# Substitutions in a minibinder against RuvC

The target is the crossover junction endodeoxyribonuclease RuvC from Paramagnetospirillum magneticum.

Target sequence: MRILGLDPGLRNTGWGIIDAVDNRLRHVADGVIRPDASAALAERLVQLHDGIMAVIADFSPDEAAVEETFVNMNPASTLKLGQARGVVLLVPAKSGLPVGEYAATLVKQSVVGTGRAAKEQVGMMVKTLLPGCLAATADAADALAVAICHAHHRGTQQKLARAVAR

Starting binder sequence: MSETMRRRMKAFRKFFAKFTLEQKRAFVKLYREEVLPRYRRGELGGGAPIIVPIHEEAVRLLAAELARRGLQ

This is the structural model for those sequences.
């Protein structure tokens, strides 16, 4: 099972690829998509779309996982993040991948054991859970954390999603 | 201890060593106040065999550092 984790952001979208086999997690790749900050919004969303498409083409994930957005930011920042997140959800779904969505607190709980963990503790635990992972940025580490969360919950999430769709 | 868990512990020790003393204290406090109570209530799920030993190693490493430096 190969999982693509995504940490949405218009300036920086983190991505991470892991393999999950028999409760073993293995790092495959990670990185960050950085749309051109000088471009208009529509062009930045195209660059984000194309960046995610390239990751899917390069690594052929079986499933995708995306962190949920919360609205405790100012309205303008929330809107821009929602626009980026829409693309981040659309691309894996249009590519035929099952997409899991996870609250930030659940991601932290799955990696550190509590939703109250600081960002530095999450990054440390990601590198601990994926030996050999050298994720250079916080955005990439956060995306790998989303992928780990998905590996721990994917069976339950897919079963619930199918039950709701009936 | 499995080879996978041995590799995890090695990776953990390397990254924990880069934390400031305050960050190390915060990590151990998080374990005692949040993680360990959830573990005792059976609330950690399938991650418990990995997460709990790592946090216990953090407790040991912090205690050794405080003793070496003459701190509490």
């Amino acid at each position: 099972m190969r999982i693509l984790g995504l940490d949405p952001g218009l300036r920086n979208t983190g991505w991470g690829i892991i393999d999950a086999v028999d409760n073993r997690l293995r790092h495959v790749a990670d990185g960050v998509i950085r749309p051109d900050a000088s471009a208009a919004l529509a062009e930045r969303l195209v660059q984000l779309h194309d960046g995610i498409m390239a990751v899917i083409a390069d690594f052929s994930p079986d499933e995708a996982a995306v962190e949920e957005t919360f609205v405790n930011m100012n309205p303008a920042s929330t809107l821009k993040l929602g626009q980026a997140r829409g693309v981040v959800l659309l691309v894996p779904a249009k590519s035929g991948l099952p997409v899991g969505e996870y609250a930030a607190t659940l991601v932290k709980q799955s990696v550190v054991g509590t939703g109250r963990a600081a960002k530095e503790q999450v990054g440390m635990m990601v590198k601990t859970l994926l030996p050999g992972c050298l994720a250079a940025t916080a955005d990439a580490a956060d995306a790998l954390a989303v992928a780990i969360c998905h590996a721990h919950h994917r069976g339950t999430q897919q079963k619930l999603a199918r039950a709701v769709a009936r | 201890m499995s080879e996978t868990m041995r590799r995890r512990m090695k990776a953990f020790r390397k990254f924990f060593a880069k934390f400031t003393l305050e960050q190390k204290r915060a990590f151990v406090k998080l374990y005692r106040e949040e993680v360990l109570p959830r573990y005792r209530r059976g609330e950690l799920g399938g991650g418990a065999p990995i997460i709990v030993p790592i946090h216990e190693e953090a407790v040991r490493l912090l205690a050794a550092e405080l003793a070496r430096r003459g701190l509490q």

All structures and outcomes here are computed predictions, not measurements, and real binding may differ.

## V35N

The first mutant replaces V35, in the binder's second helix, with asparagine. In the starting design, which serves as the first parent, this valine rests against G113 and T114 in a target loop. The substitution is predicted to weaken binding greatly. The binder can no longer be placed reliably on the target, perhaps because a polar amide is a poor replacement for a compact hydrophobic group. V35 stays.

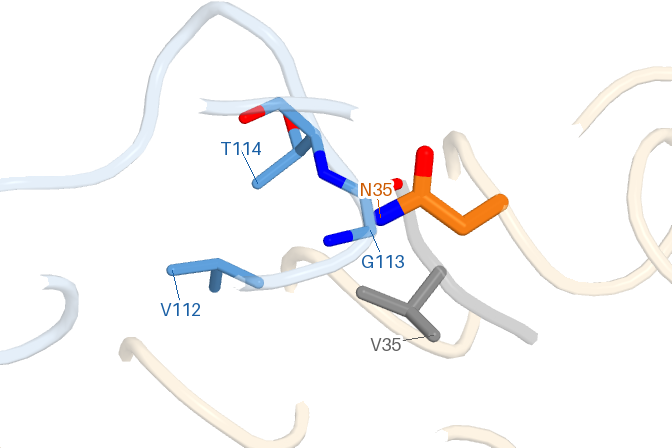
V35N near target V112, G113 and T114, with the old side chain in gray, the new one in orange and target residues in blue. These views use one predicted model apiece and draw its polar contacts as dashes; the description keeps to bonds found in a majority of the models.

## F15R

F15, in the binder's first helix, lies against target M124 and K127. With arginine in its place, predicted affinity increases. R15 keeps both contacts and adds a hydrogen bond to the backbone of target C133, while binder R8 and R38 gain hydrogen bonds to the backbones of target N23 and G113, respectively. These additions may outweigh the cost of bringing a positive charge close to K127. The F15R mutant becomes the parent.

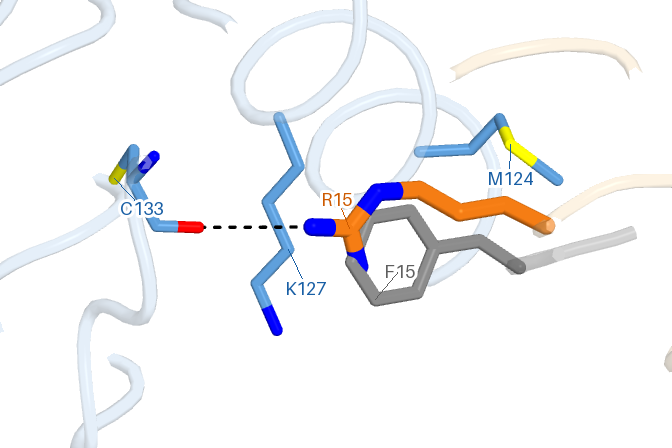
F15R with target M124, K127 and C133.

## V35N

Asparagine again replaces binder V35, the neighbor of target G113 and T114, now in the parent carrying R15. The mutant is far inferior by the score and is set aside. Once more, no dependable bound arrangement emerges, which suggests that the added hydrogen bonds cannot make up for losing the valine.

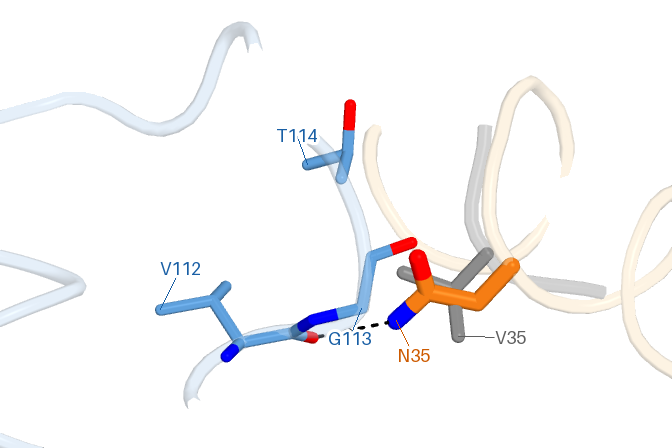
V35N beside target V112, G113 and T114.

## H55Q

H55, in the binder's third helix, forms a hydrogen bond with the backbone of target V112. Changing it to glutamine is predicted to diminish binding sharply, so the parent keeps H55. The modelled complex is too uncertain for new contacts to be read. Glutamine can also form hydrogen bonds, so the shape or rigidity of the histidine ring may matter.

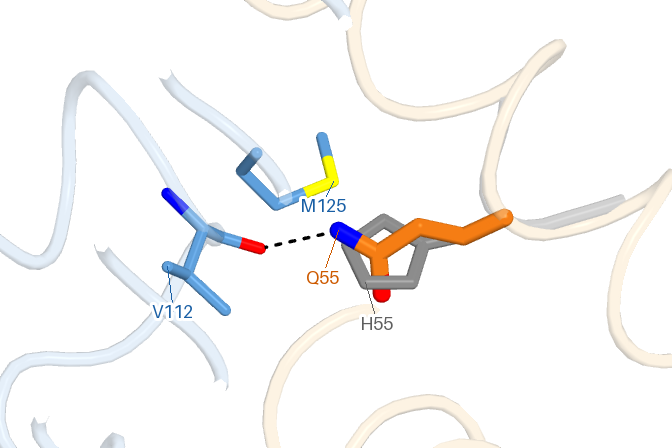
H55Q with target V112 and M125.

## V35W

This mutant puts tryptophan at binder position 35, where valine meets target G113 and T114. It underperforms in silico by a wide margin and is dropped. No trustworthy placement is found for it. Hydrophobicity alone seems insufficient here, and the large indole plausibly does not fit so close to the target loop.

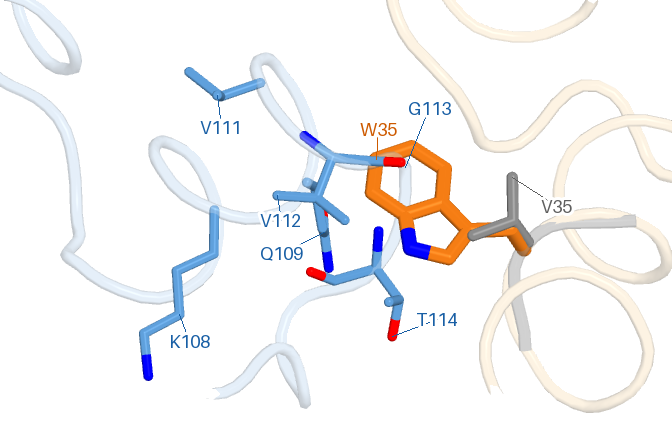
V35W laid onto the parent's pose, with target K108, Q109, V111, V112, G113 and T114.

## R8W

Binder R8, in the first helix, contacts target T128, L129 and P131 and hydrogen-bonds to the backbones of N23 and L129. When it becomes tryptophan, predicted affinity decreases steeply. W8 retains the interactions with L129 and P131 but loses those with N23 and T128. Binder R38 also loses its bond to target G113, and binder I54 its contact with T128. A rigid ring probably cannot match the reach of arginine and its several hydrogen-bond donors. R8 is retained.

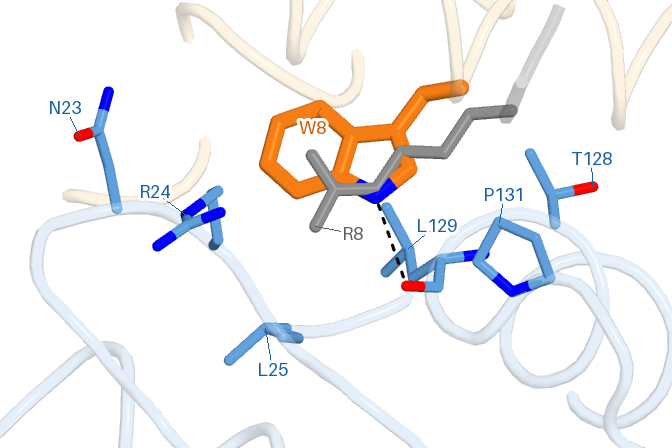
R8W among target N23, R24, L25, T128, L129 and P131.

## R15H

Histidine replaces binder R15, which touches target M124 and the like-charged K127 and bonds to the backbone of C133. The substitution is predicted to boost binding greatly. H15 still contacts M124 and K127, and binder F19 gains contact with target E120, although the C133 bond and the bond from binder R38 to target G113 disappear.

A mostly neutral histidine likely eases repulsion from K127 while offering a more polar ring than the original phenylalanine. Hydrogen bonds alone are thus a poor guide to the ranking. This mutant is the new parent.

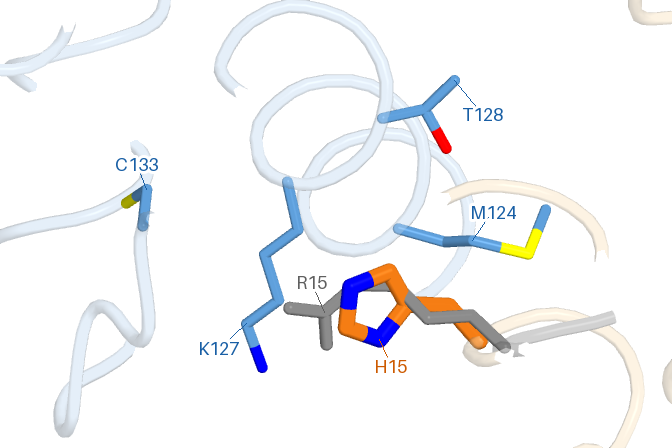
R15H with target M124, K127, T128 and C133.

## V35G

Glycine at binder position 35 removes the side chain that sits against target G113 and T114. Predicted affinity decreases greatly, and the parent stands. G35 only grazes G113, and binder R7 loses contact with target P131. Lost packing and glycine's tendency to destabilize helices may both contribute. Together with asparagine and tryptophan, this points to a need for a modestly sized nonpolar side chain.

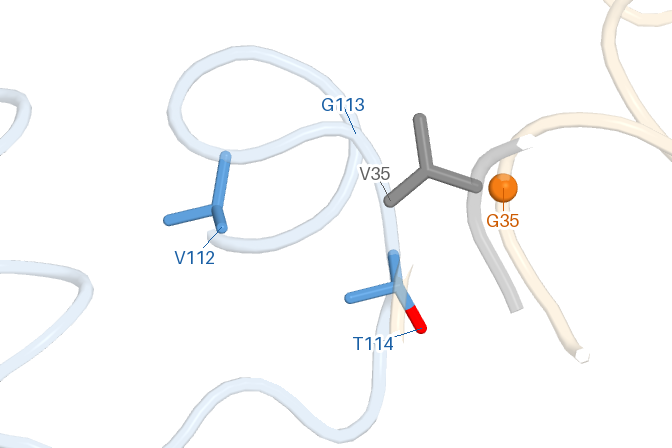
V35G next to target V112, G113 and T114.

## L30F

L30, in the binder's second helix, nestles against target T114 and A117. A phenylalanine here is predicted to weaken binding severely and is not carried forward. The binder's position on the target becomes uncertain, so any explanation is tentative, but a broad, flat ring may not fit the space that leucine occupies.

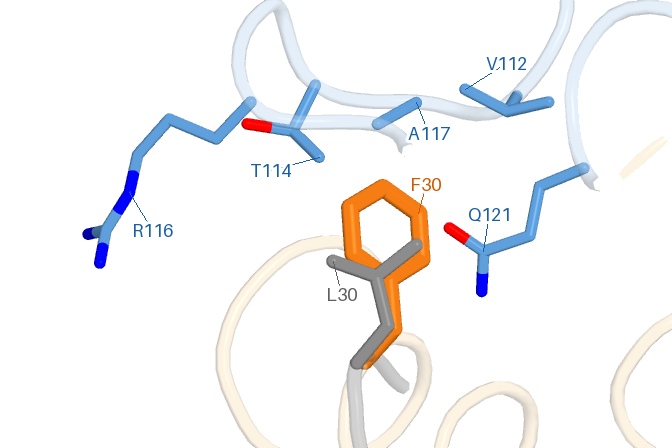
L30F with target V112, T114, R116, A117 and Q121.

## F16Y

Tyrosine adds a hydroxyl to binder F16, a first-helix residue in contact with target M124. Predicted affinity is essentially unchanged. Y16 meets the same methionine, and binder E34 gains packing against target R116. The ring appears to supply the useful contact, with the hydroxyl simply tolerated. The parent keeps F16.

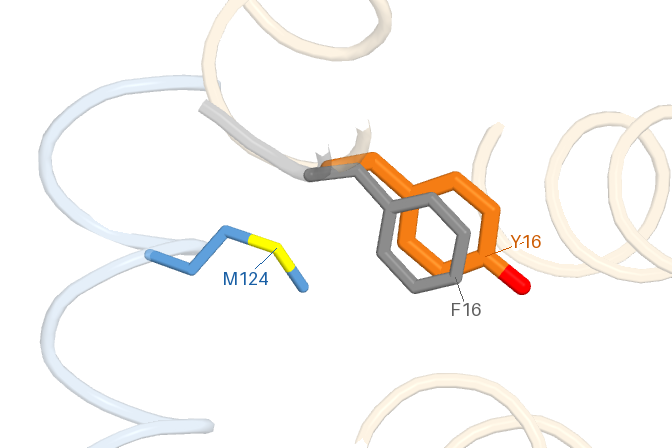
F16Y beside target M124.

## H55Q

Glutamine replaces binder H55 in the parent carrying H15, where H55 still bonds to the backbone of target V112. The mutant heavily underperforms in silico and is discarded. This time Q55 is seen making the same hydrogen bond, while binder R7 and R8 both lose their packing against target P131. The local contact does not explain the result, though histidine may help position the binder as a whole.

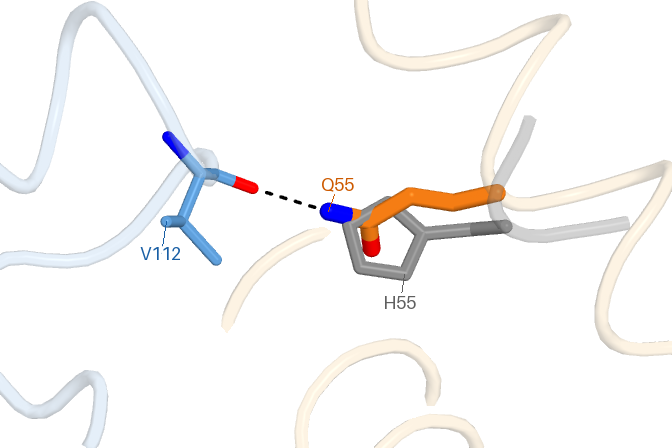
H55Q next to target V112.

## I51T

Binder I51, in the third helix, leans on target V112 and M125. Substituting threonine is predicted to diminish binding. T51 makes only glancing contact with target S110, V111, V112 and M125, although binder E34 gains packing against target R116. The smaller, more polar side chain probably leaves this hydrophobic patch poorly covered, and I51 remains.

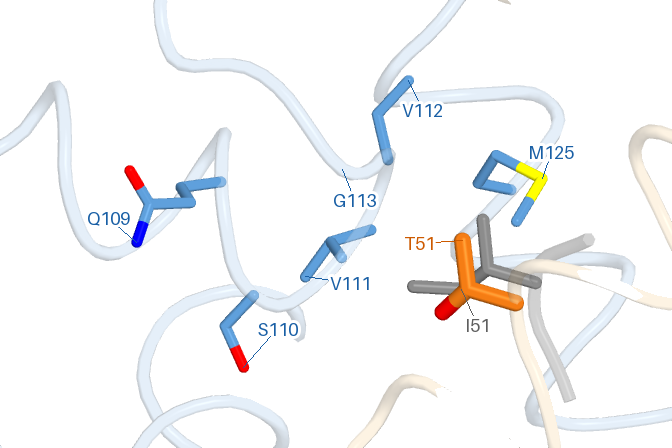
I51T with target Q109, S110, V111, V112, G113 and M125.

## I51Y

The same binder isoleucine, in contact with target V112 and M125, now becomes tyrosine. By the score, mutant and parent are about level. Y51 keeps V112 and trades M125 for target S110 and G113. The new contacts may compensate for the lost one, suggesting that this position accepts different shapes if they reach the target well. The parent is unchanged.

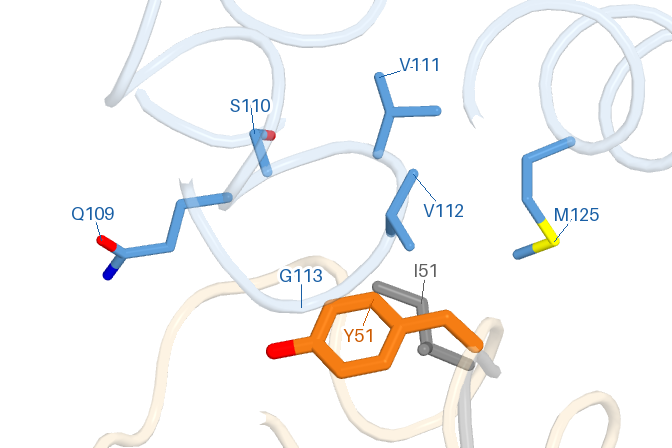
I51Y with target Q109, S110, V111, V112, G113 and M125.

## A11Y

A11, in the binder's first helix, only brushes target K127, T128 and P131. The mutant with tyrosine here is inferior by the score and is not kept. Y11 does settle against target P131 and G132, so the contacts do not account for the decline. Accommodating the ring may cost more than its packing returns.

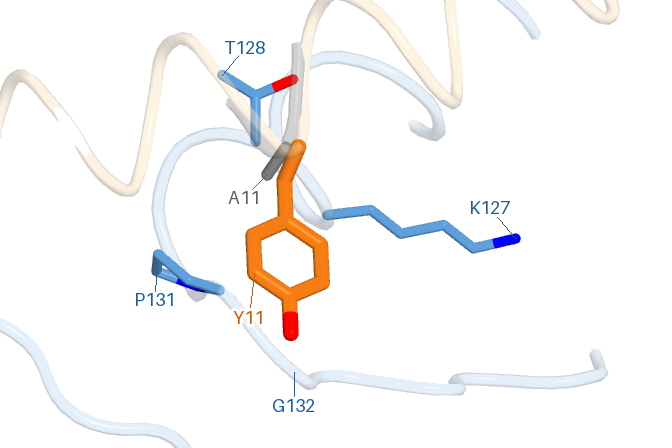
A11Y near target K127, T128, P131 and G132.

## A11M

Methionine offers a flexible side chain in place of binder A11, which lies at the fringe of target K127, T128 and P131. Predicted affinity decreases. M11 makes fuller contact with P131, but as with tyrosine, this brings no net benefit. Both results suggest a preference for a small residue, perhaps helped by alanine's high helix propensity. A11 stays.

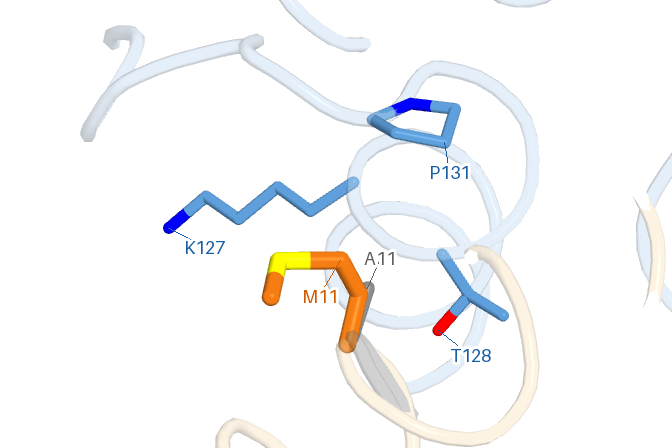
A11M near target K127, T128 and P131.

## Q23I

Binder Q23, in the second helix, has only a marginal contact with target E120. Its replacement by isoleucine is predicted to weaken binding greatly. I23 is similarly peripheral, but binder F19 loses its packing against E120. A branched hydrophobic residue may disturb the local structure, although the contacts alone hardly explain so large an effect. The parent retains Q23.

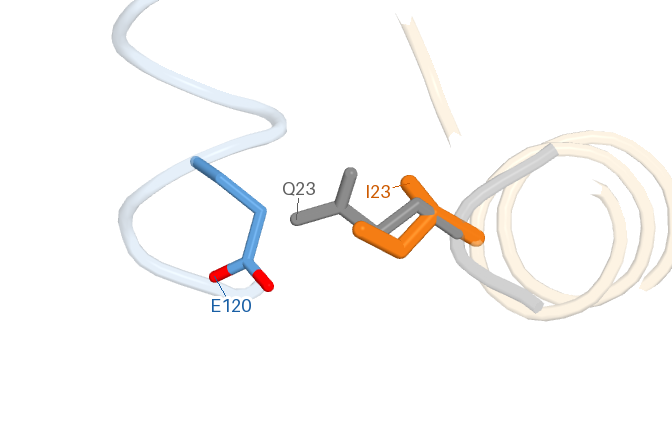
Q23I beside target E120.

## F12S

Serine replaces F12, whose ring extends from the binder's first helix onto target M124 and T128. This mutant is far inferior by the score, and F12 is kept. The prediction fails to settle on a credible complex. A small polar side chain presumably cannot cover the surface that phenylalanine buries on this target helix.

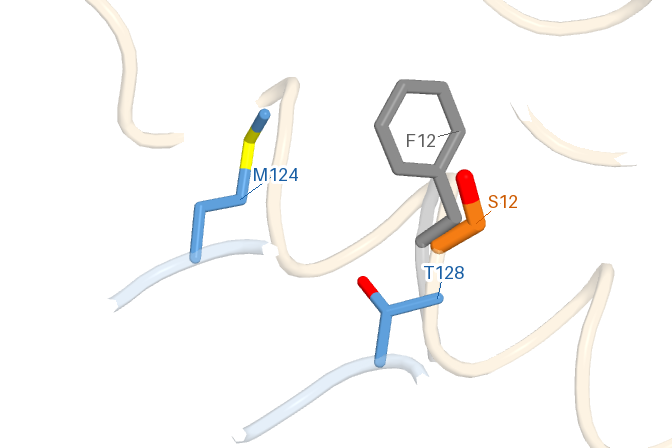
F12S laid onto the parent's pose, with target M124 and T128.

## F19H

F19 sits in a binder loop and touches target E120 and M124. With histidine there, predicted binding stays about the same. H19 holds on to M124 but not E120, while binder E34 gains packing against target R116. A smaller ring seems adequate, and the E120 contact appears dispensable in this setting. The substitution is not adopted.

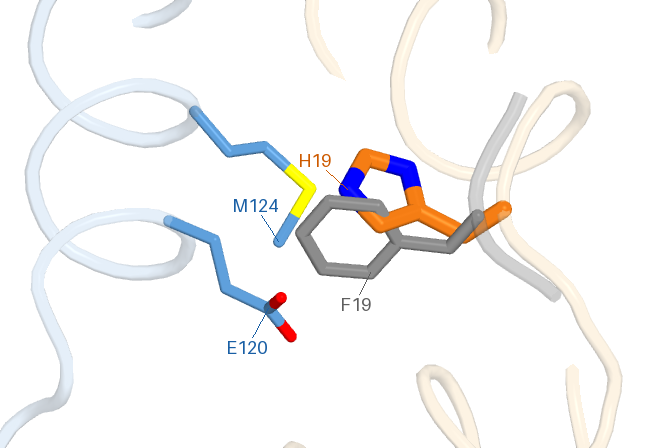
F19H with target E120 and M124.

## G47I

Binder G47 lies in a loop and has no consistent contact with the target. Changing it to isoleucine is predicted to strengthen binding. I47 reaches target S110 and H152. In addition, binder E34 gains packing against target R116, and binder R38 regains its hydrogen bond to the backbone of target G113. The new side chain probably helps by extending the interface, and it may also restrain a flexible loop. G47I is carried forward.

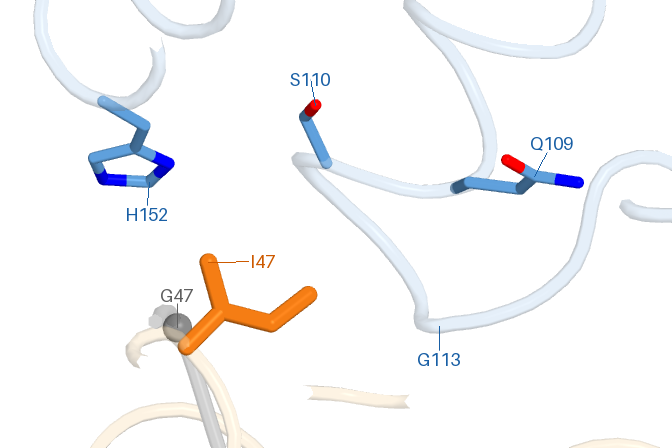
G47I with target Q109, S110, G113 and H152.

## F15H+G47I

The best design of the series differs from the start by F15H+G47I. It far outperforms the starting binder in silico, and its interface is predicted with confidence.

Final binder sequence: MSETMRRRMKAFRKHFAKFTLEQKRAFVKLYREEVLPRYRRGELGGIAPIIVPIHEEAVRLLAAELARRGLQ

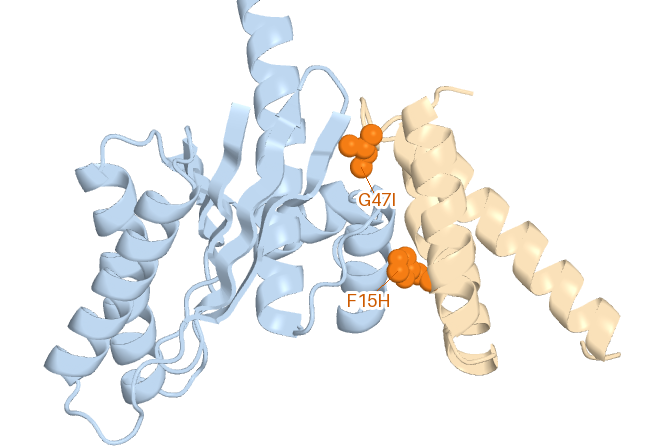
The whole final complex, with the target in pale blue, the binder in pale orange and the side chains of F15H+G47I as orange spheres.

## What the predictions favor against RuvC

Along the target helix bearing M124, M125 and T128, the predictions favor a largely hydrophobic binder surface, supplied by F12, F16, F19, F27, I51 and I54. There is some latitude here, since tyrosine at 16 or 51 and histidine at 19 are each tolerated. At binder position 15, beside target K127, histidine ranks above both arginine and phenylalanine. At position 8, a long, flexible arginine suits the region around target T128, L129 and P131.

Around target V112 to A117, fit appears more exacting. The favored binder residues are aliphatic L30 and V35, together with H55, which bonds to the target backbone. Binder E34 adds a salt bridge to target R116 and binder R38 a bond to the backbone of G113, though neither position is varied here. An isoleucine at binder position 47 extends the interface to target S110 and H152.

The predictions disfavor small or small polar replacements for the binder's packing residues at 12, 35 and 51, and extra bulk at 11, 30 and 35. They also argue against tryptophan for R8, isoleucine for Q23 and glutamine for H55, even when some or all of the residue's own contacts survive.